Interviewer: The target is phosphopantetheine adenylyltransferase: MSDSGVRAVYPGSFDPFTEGHLDVLNRARHLFDDVVVLVAVNSSKHPDTDEEQRAAAVRAVLPVEWTSVTVAAWRGLTATYCRRHGVDVIIRGVRNTTDLQLEHRLAAMNQSLGVPTVFLPAQPGLAAVSSTVVREARSG

The starting minibinder is: NELVKKIEELLKKLEKAEPSSPEFEKLLKELMELLEEMKEDPEIIKKYEPEFIRYIAKLYKLYERFAEVVDEGNPTFKKVEDFLSEIIN

Backbone model:
Amino acid sequence: MSDSGVRAVYPGSFDPFTEGHLDVLNRARHLFDDVVVLVAVNSSKHPDTDEEQRAAAVRAVLPVEWTSVTVAAWRGLTATYCRRHGVDVIIRGVRNTTDLQLEHRLAAMNQSLGVPTVFLPAQPGLAAVSSTVVREARSG
Amino acid sequence: NELVKKIEELLKKLEKAEPSSPEFEKLLKELMELLEEMKEDPEIIKKYEPEFIRYIAKLYKLYERFAEVVDEGNPTFKKVEDFLSEIIN
Repeated sequence: MSDSGVRAVYPGSFDPFTEGHLDVLNRARHLFDDVVVLVAVNSSKHPDTDEEQRAAAVRAVLPVEWTSVTVAAWRGLTATYCRRHGVDVIIRGVRNTTDLQLEHRLAAMNQSLGVPTVFLPAQPGLAAVSSTVVREARSG
Repeated sequence: NELVKKIEELLKKLEKAEPSSPEFEKLLKELMELLEEMKEDPEIIKKYEPEFIRYIAKLYKLYERFAEVVDEGNPTFKKVEDFLSEIIN
């Protein structure tokens, strides 16, 4: 019979996927049996319809030996992906306490939908680098 | 609060309505308008945050029921999906 591994999802727009994201992912892959990097459309950060291109970009930077890590593009809700694909937990990187209140609300909502969330703190030197900060620097 | 009462009345009606009925889609559109109004009102959200979380959970269940009877191209379905995406993704 197959093992009873825990499958986790690490969702985000990843536009782009940063060193901070890679660090969180590296730590997550040691905690869970499978980790799916879910490249998703986020309405507040609604990129064009290129989530497949962004997923390919993520795959290109992942070490090949990370065989427990996969990447999927997803158009829809993270909770729906979790239900359809047998995902047990959502991973969220937490950069600082300023974001914690918002992340707690997001986690509470997803928990009410049946999917628990685990927070992984970002390393202090990498916490200031996020997809939002990089995009804002590029555009302005 | 009048907005909260209207939302709760719509949710009760939607729980009893058949997802394939025209009434279900009509009520869902109306619910979406009220939830958007609630989301955009900081004073209401501050006072009724636990209720808002419950409403979003109920909306998600309605969204799933609706998904079983319409395709992804349905305009109301896409509108609900976008709204939820802003909040729970």

Designer: Every structure and every gain, loss or tie here is computed, not measured.

Interviewer: The first candidate is E49W+N89V. Binder E49, on helix 3, grazes target R105. The terminal N89 rests on target L77 and hydrogen-bonds to T78 and the G76 and T78 backbone. Is predicted binding better or worse?

Designer: Far worse, with no reliable placement. Valine cannot make side-chain hydrogen bonds, a plausible cause, though W49 may contribute.

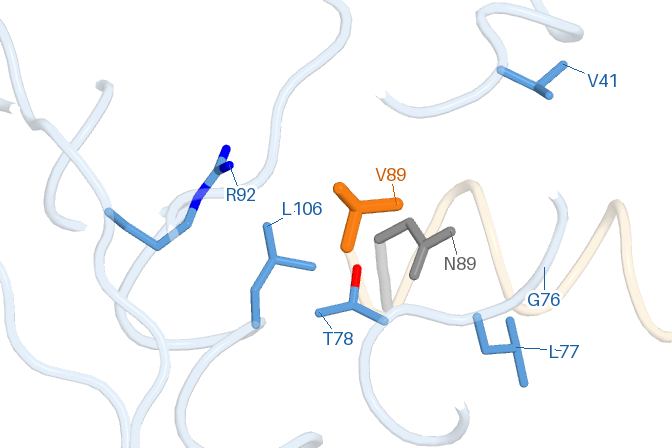
N89V near target G76, L77 and T78, with the old side chain gray, the new one orange and target residues blue. Each close-up shows one of several predicted models, with close polar atoms joined by dashes; a bond that most other predictions lack is treated as absent in the text.

Interviewer: E49K+Y63R changes E49 again, plus a helix 3 tyrosine lying against target L77. Does it enhance, reduce or preserve predicted affinity?

Designer: It reduces it sharply, leaving the pose uncertain. Losing the ring against L77 may hurt, as may adding positive charges near target arginines.

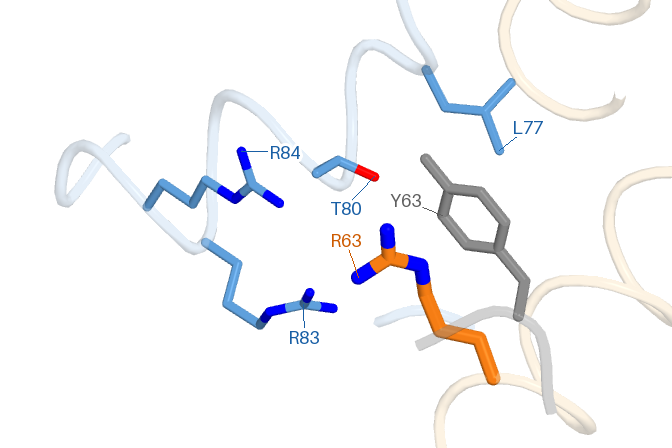
Y63R with target L77, T80 and R83.

Interviewer: What is expected from N89T alone, at the contact with target G76, L77 and T78?

Designer: Likely much weaker binding than the start, with no settled pose. Threonine is polar, but probably lacks the reach and geometry of asparagine's amide.

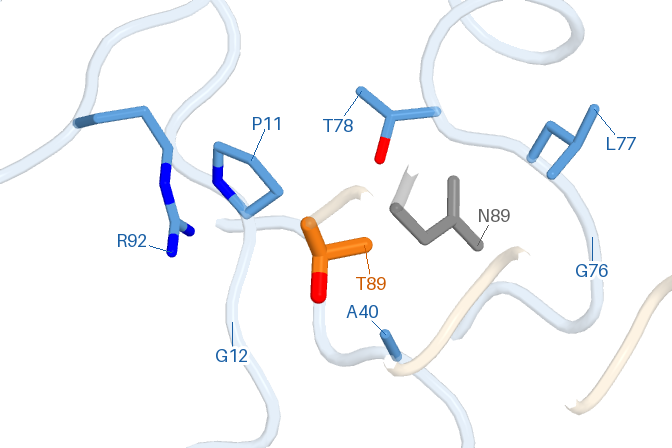
N89T beside target G76, L77 and T78.

Interviewer: E86N+N89T pairs that swap with one on helix 4, where E86 brushes target S44. Is this predicted to bind better?

Designer: No, far worse, and its placement is unclear. E86N fails to rescue N89T, which is damaging by itself.

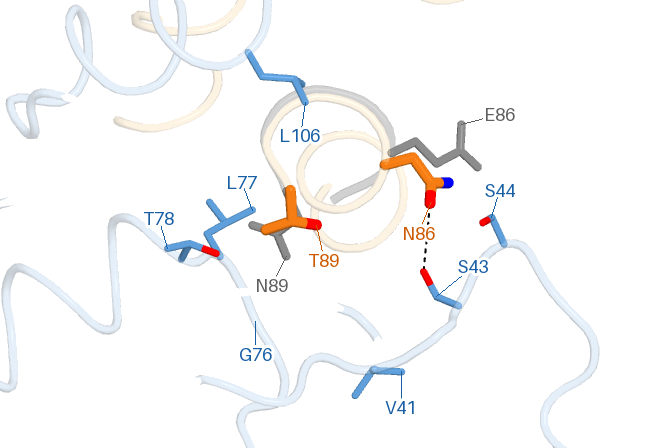
E86N+N89T near target S44, G76 and T78.

Interviewer: A57, on helix 3, lightly touches target S112 and L113. Would A57Y bind better or worse?

Designer: Far worse, by prediction. No dependable pose emerges, but I suspect there is too little room for a ring.

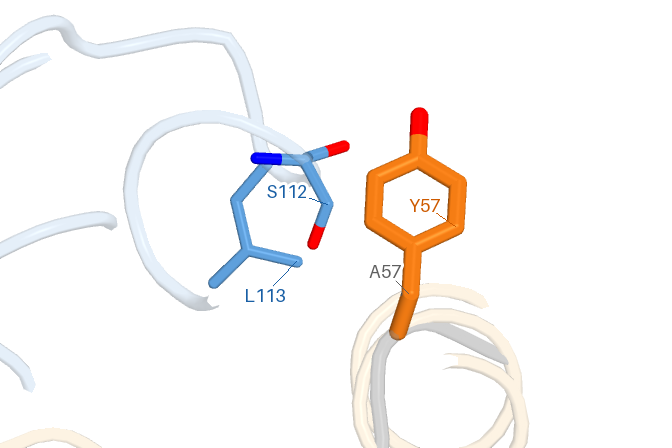
A57Y laid onto the earlier design's pose, with target S112 and L113.

Interviewer: How would you classify E86Q+N89R, revisiting the positions by target S44 and G76 to T78?

Designer: As reducing predicted affinity. The pose is unresolved, but long, charged arginine probably cannot reproduce asparagine's hydrogen bonds. The share due to E86Q is unknown.

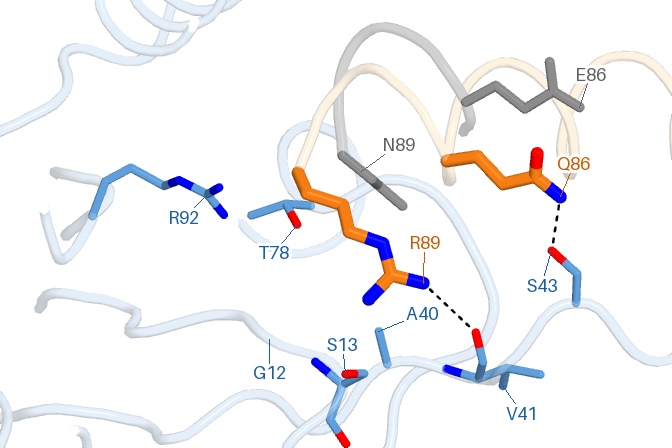
E86Q+N89R with target S43, T78 and R92.

Interviewer: S85A+I88M changes helix 4. S85 skims target V41, N42, S43 and L77, while I88 sits against L77, M109 and L113, its backbone hydrogen-bonding to N110. What is the expected outcome?

Designer: Likely improved, so this becomes the current lead. A85 grazes target N42 and L77, while M88 keeps M109, L113 and the N110 bond but leaves L77. Flexible methionine may fit this hydrophobic patch more comfortably, though either swap could be responsible.

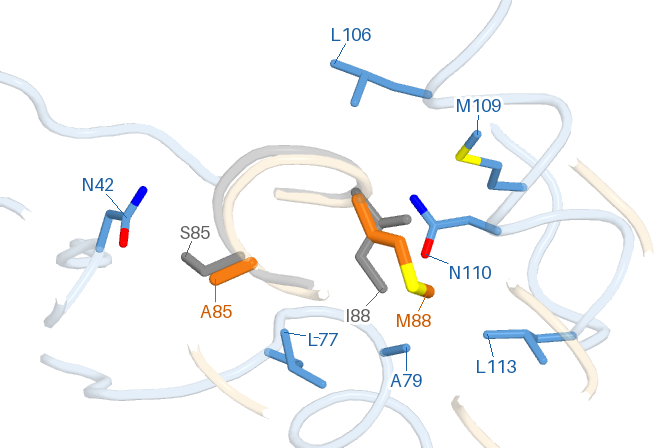
S85A+I88M with target N42, L77, M109, N110 and L113.

Interviewer: In the current lead, E86 forms a salt bridge with target K45. Is E86Y predicted to be the better binder?

Designer: No, worse. Tyrosine finds no lasting contact, so the charge pair seems to be lost for nothing in return.

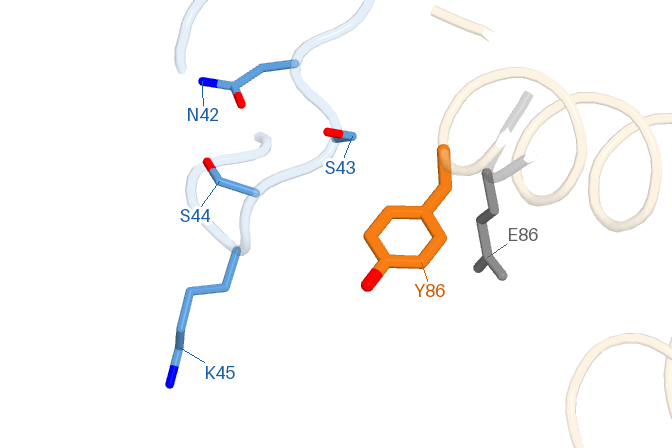
E86Y near target S44 and K45.

Interviewer: In K39D+K61Y, K39 on helix 2 has no stable target partner, and K61 on helix 3 just reaches target L113. Better or worse?

Designer: Predicted better, and both swaps join the current lead. D39 forms a salt bridge with target R105, and Y61 lies against L113. Binder E49 loses its own bridge to R105, while binder E81 gains a hydrogen bond to target S43. Charge matching, added hydrophobic contact or both could explain the gain.

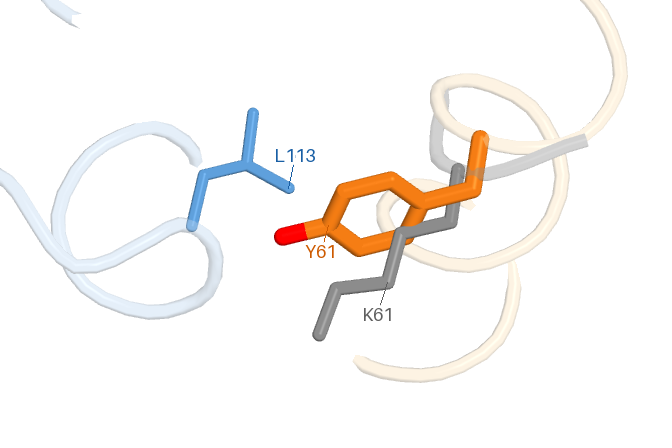
K61Y beside target L113.

Interviewer: Classify M88Q+N89D. M88 contacts target M109, L113 and N110, and N89 now bonds to target N42 as well as G76 and T78.

Designer: Strongly affinity-reducing in the predictions, with no trustworthy pose. Glutamine probably suits the hydrophobic patch poorly, and aspartate trades a hydrogen-bond donor for a charge.

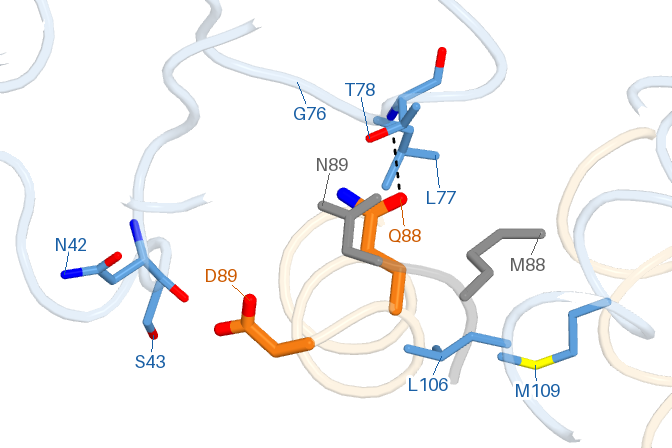
M88Q+N89D with target N42, G76, T78 and M109.

Interviewer: A57I+Y60G alters the alanine near target S112 and L113, and a helix 3 tyrosine that contacts target L77, A79, R83 and L113 and hydrogen-bonds to T80. What do you expect?

Designer: Likely severe impairment, with the binder's position undetermined. Glycine removes both ring and hydroxyl and may loosen the helix, while isoleucine could crowd position 57.

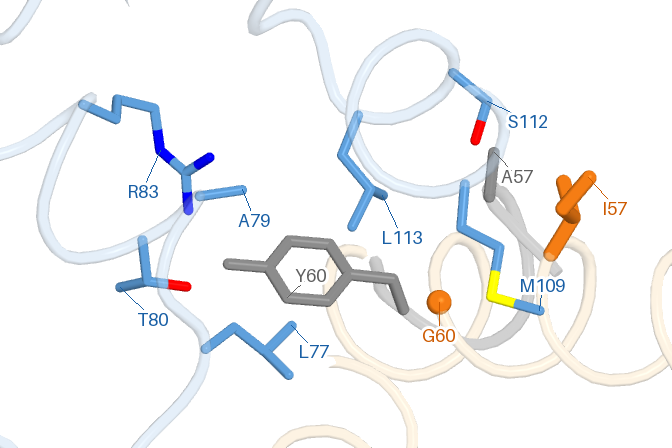
A57I+Y60G among target L77, T80, S112 and L113.

Interviewer: Binder A85 now rests against target N42. Is A85G predicted to be better?

Designer: No, comparable, so alanine stays. Glycine only brushes target L77, suggesting that the methyl's contact with N42 matters little.

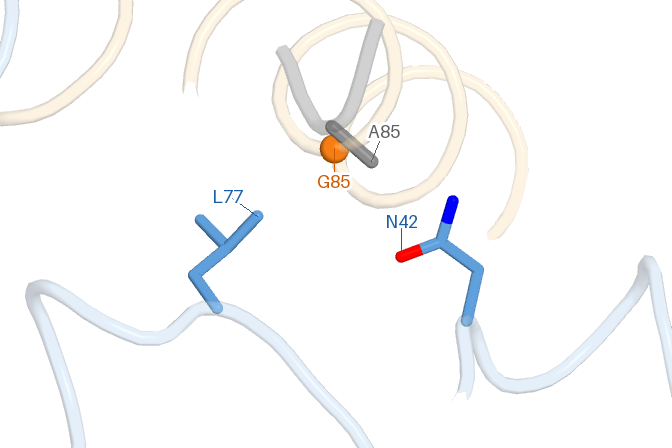
A85G with target N42 and L77.

Interviewer: In I53W+M88S, I53 on helix 3 meets target A108 and M109, and M88 covers M109 and L113. Would binding be better or worse?

Designer: Far worse as modelled, without a clear pose. Tryptophan may be too bulky, and serine too small and polar, but their effects cannot be separated.

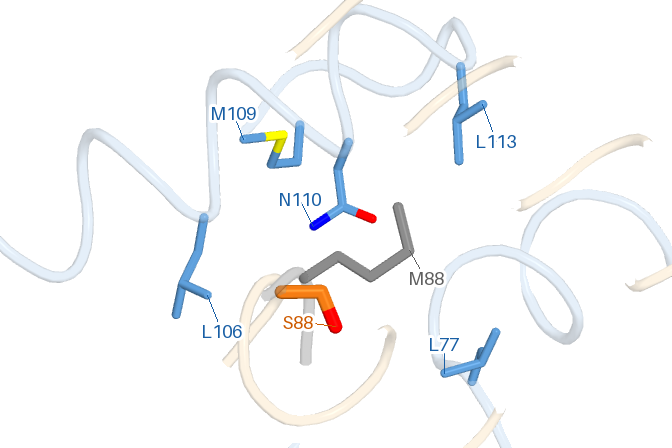
M88S laid onto the earlier design's pose, with target M109, N110 and L113.

Interviewer: Where does D39W+E64T fall? D39 pairs with target R105, while E64 on helix 3 pairs with target R83 and hydrogen-bonds to T80.

Designer: It greatly reduces predicted affinity, and no convincing complex appears. Removing the acids that face those arginines is the likely cost.

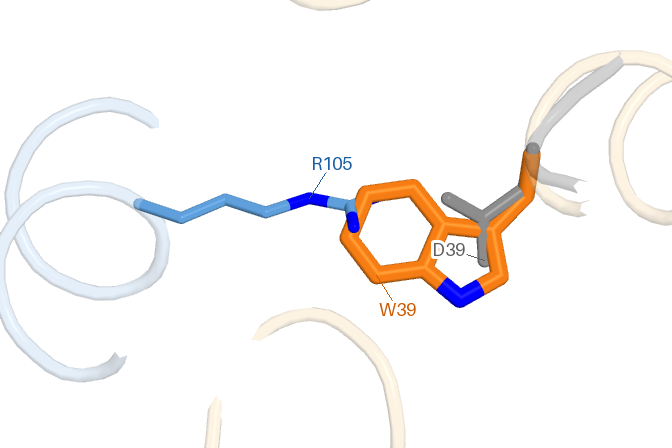
D39W laid onto the earlier design's pose, beside target R105.

Interviewer: I87, on helix 4, leans on target M109. How should I87L compare with the current lead?

Designer: Predicted binding improves, and the swap is kept. Yet L87 only skims target R105, L106 and M109, and binder E81 and D82 lose hydrogen bonds to target S43 and S44. The contacts don't explain this gain.

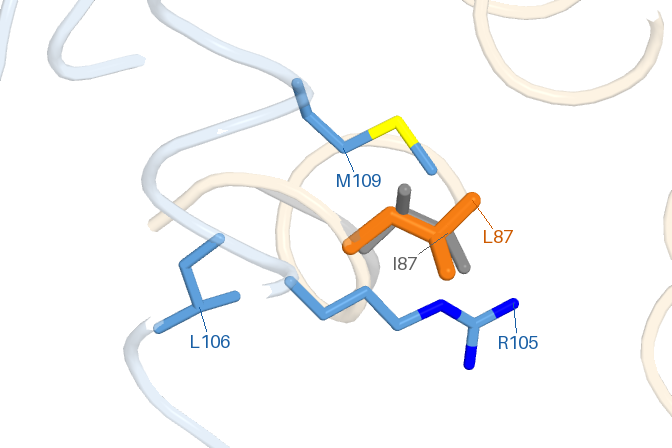
I87L with target R105, L106 and M109.

Interviewer: Neither binder E49 nor the loop residue E72 now has a persistent target contact. Is E49Y+E72P predicted to bind better?

Designer: No, about the same, so the current lead stands. Y49 grazes target R105 and A108, and P72 has no regular partner, so both seem peripheral.

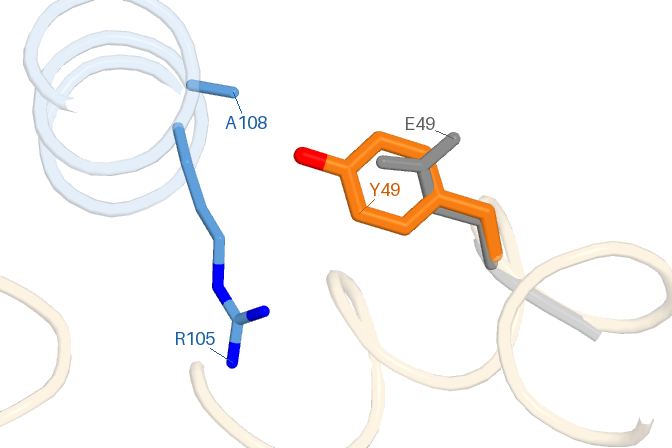
E49Y near target R105 and A108.

Interviewer: Which design comes out best overall?

Designer: The one carrying K39D+K61Y+S85A+I87L+I88M, predicted to bind far better than the start, with a confidently modelled interface: NELVKKIEELLKKLEKAEPSSPEFEKLLKELMELLEEMDEDPEIIKKYEPEFIRYIAKLYYLYERFAEVVDEGNPTFKKVEDFLAELMN

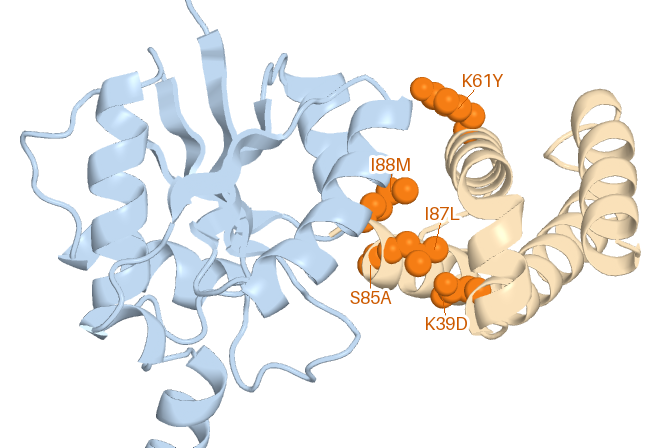
The whole final complex, with the target pale blue, the binder pale orange and side chains that differ from the start as orange spheres.

Interviewer: What does this target want from a binder?

Designer: The predictions favor hydrophobic side chains from helices 3 and 4 covering target L77, M109 and L113. Binder F52, I53, I56 and M88 meet M109; Y60, Y61 and M88 meet L113; and Y60, Y63 and L84 meet L77. Leucine is preferred to isoleucine at 87.

Around that patch, they favor matched polar groups: binder acids D39 and E64 facing target R105 and R83, Y60 hydrogen-bonding to target T80, and asparagine at 89 bonding to target G76 and T78.

They disfavor replacing binder N89, putting a large residue at 57, or trading E86 for tyrosine. Candidates that make position 88 polar, remove the ring at 60 or 63, or drop the acids at 39 and 64 also fare badly, though that evidence comes only from paired swaps.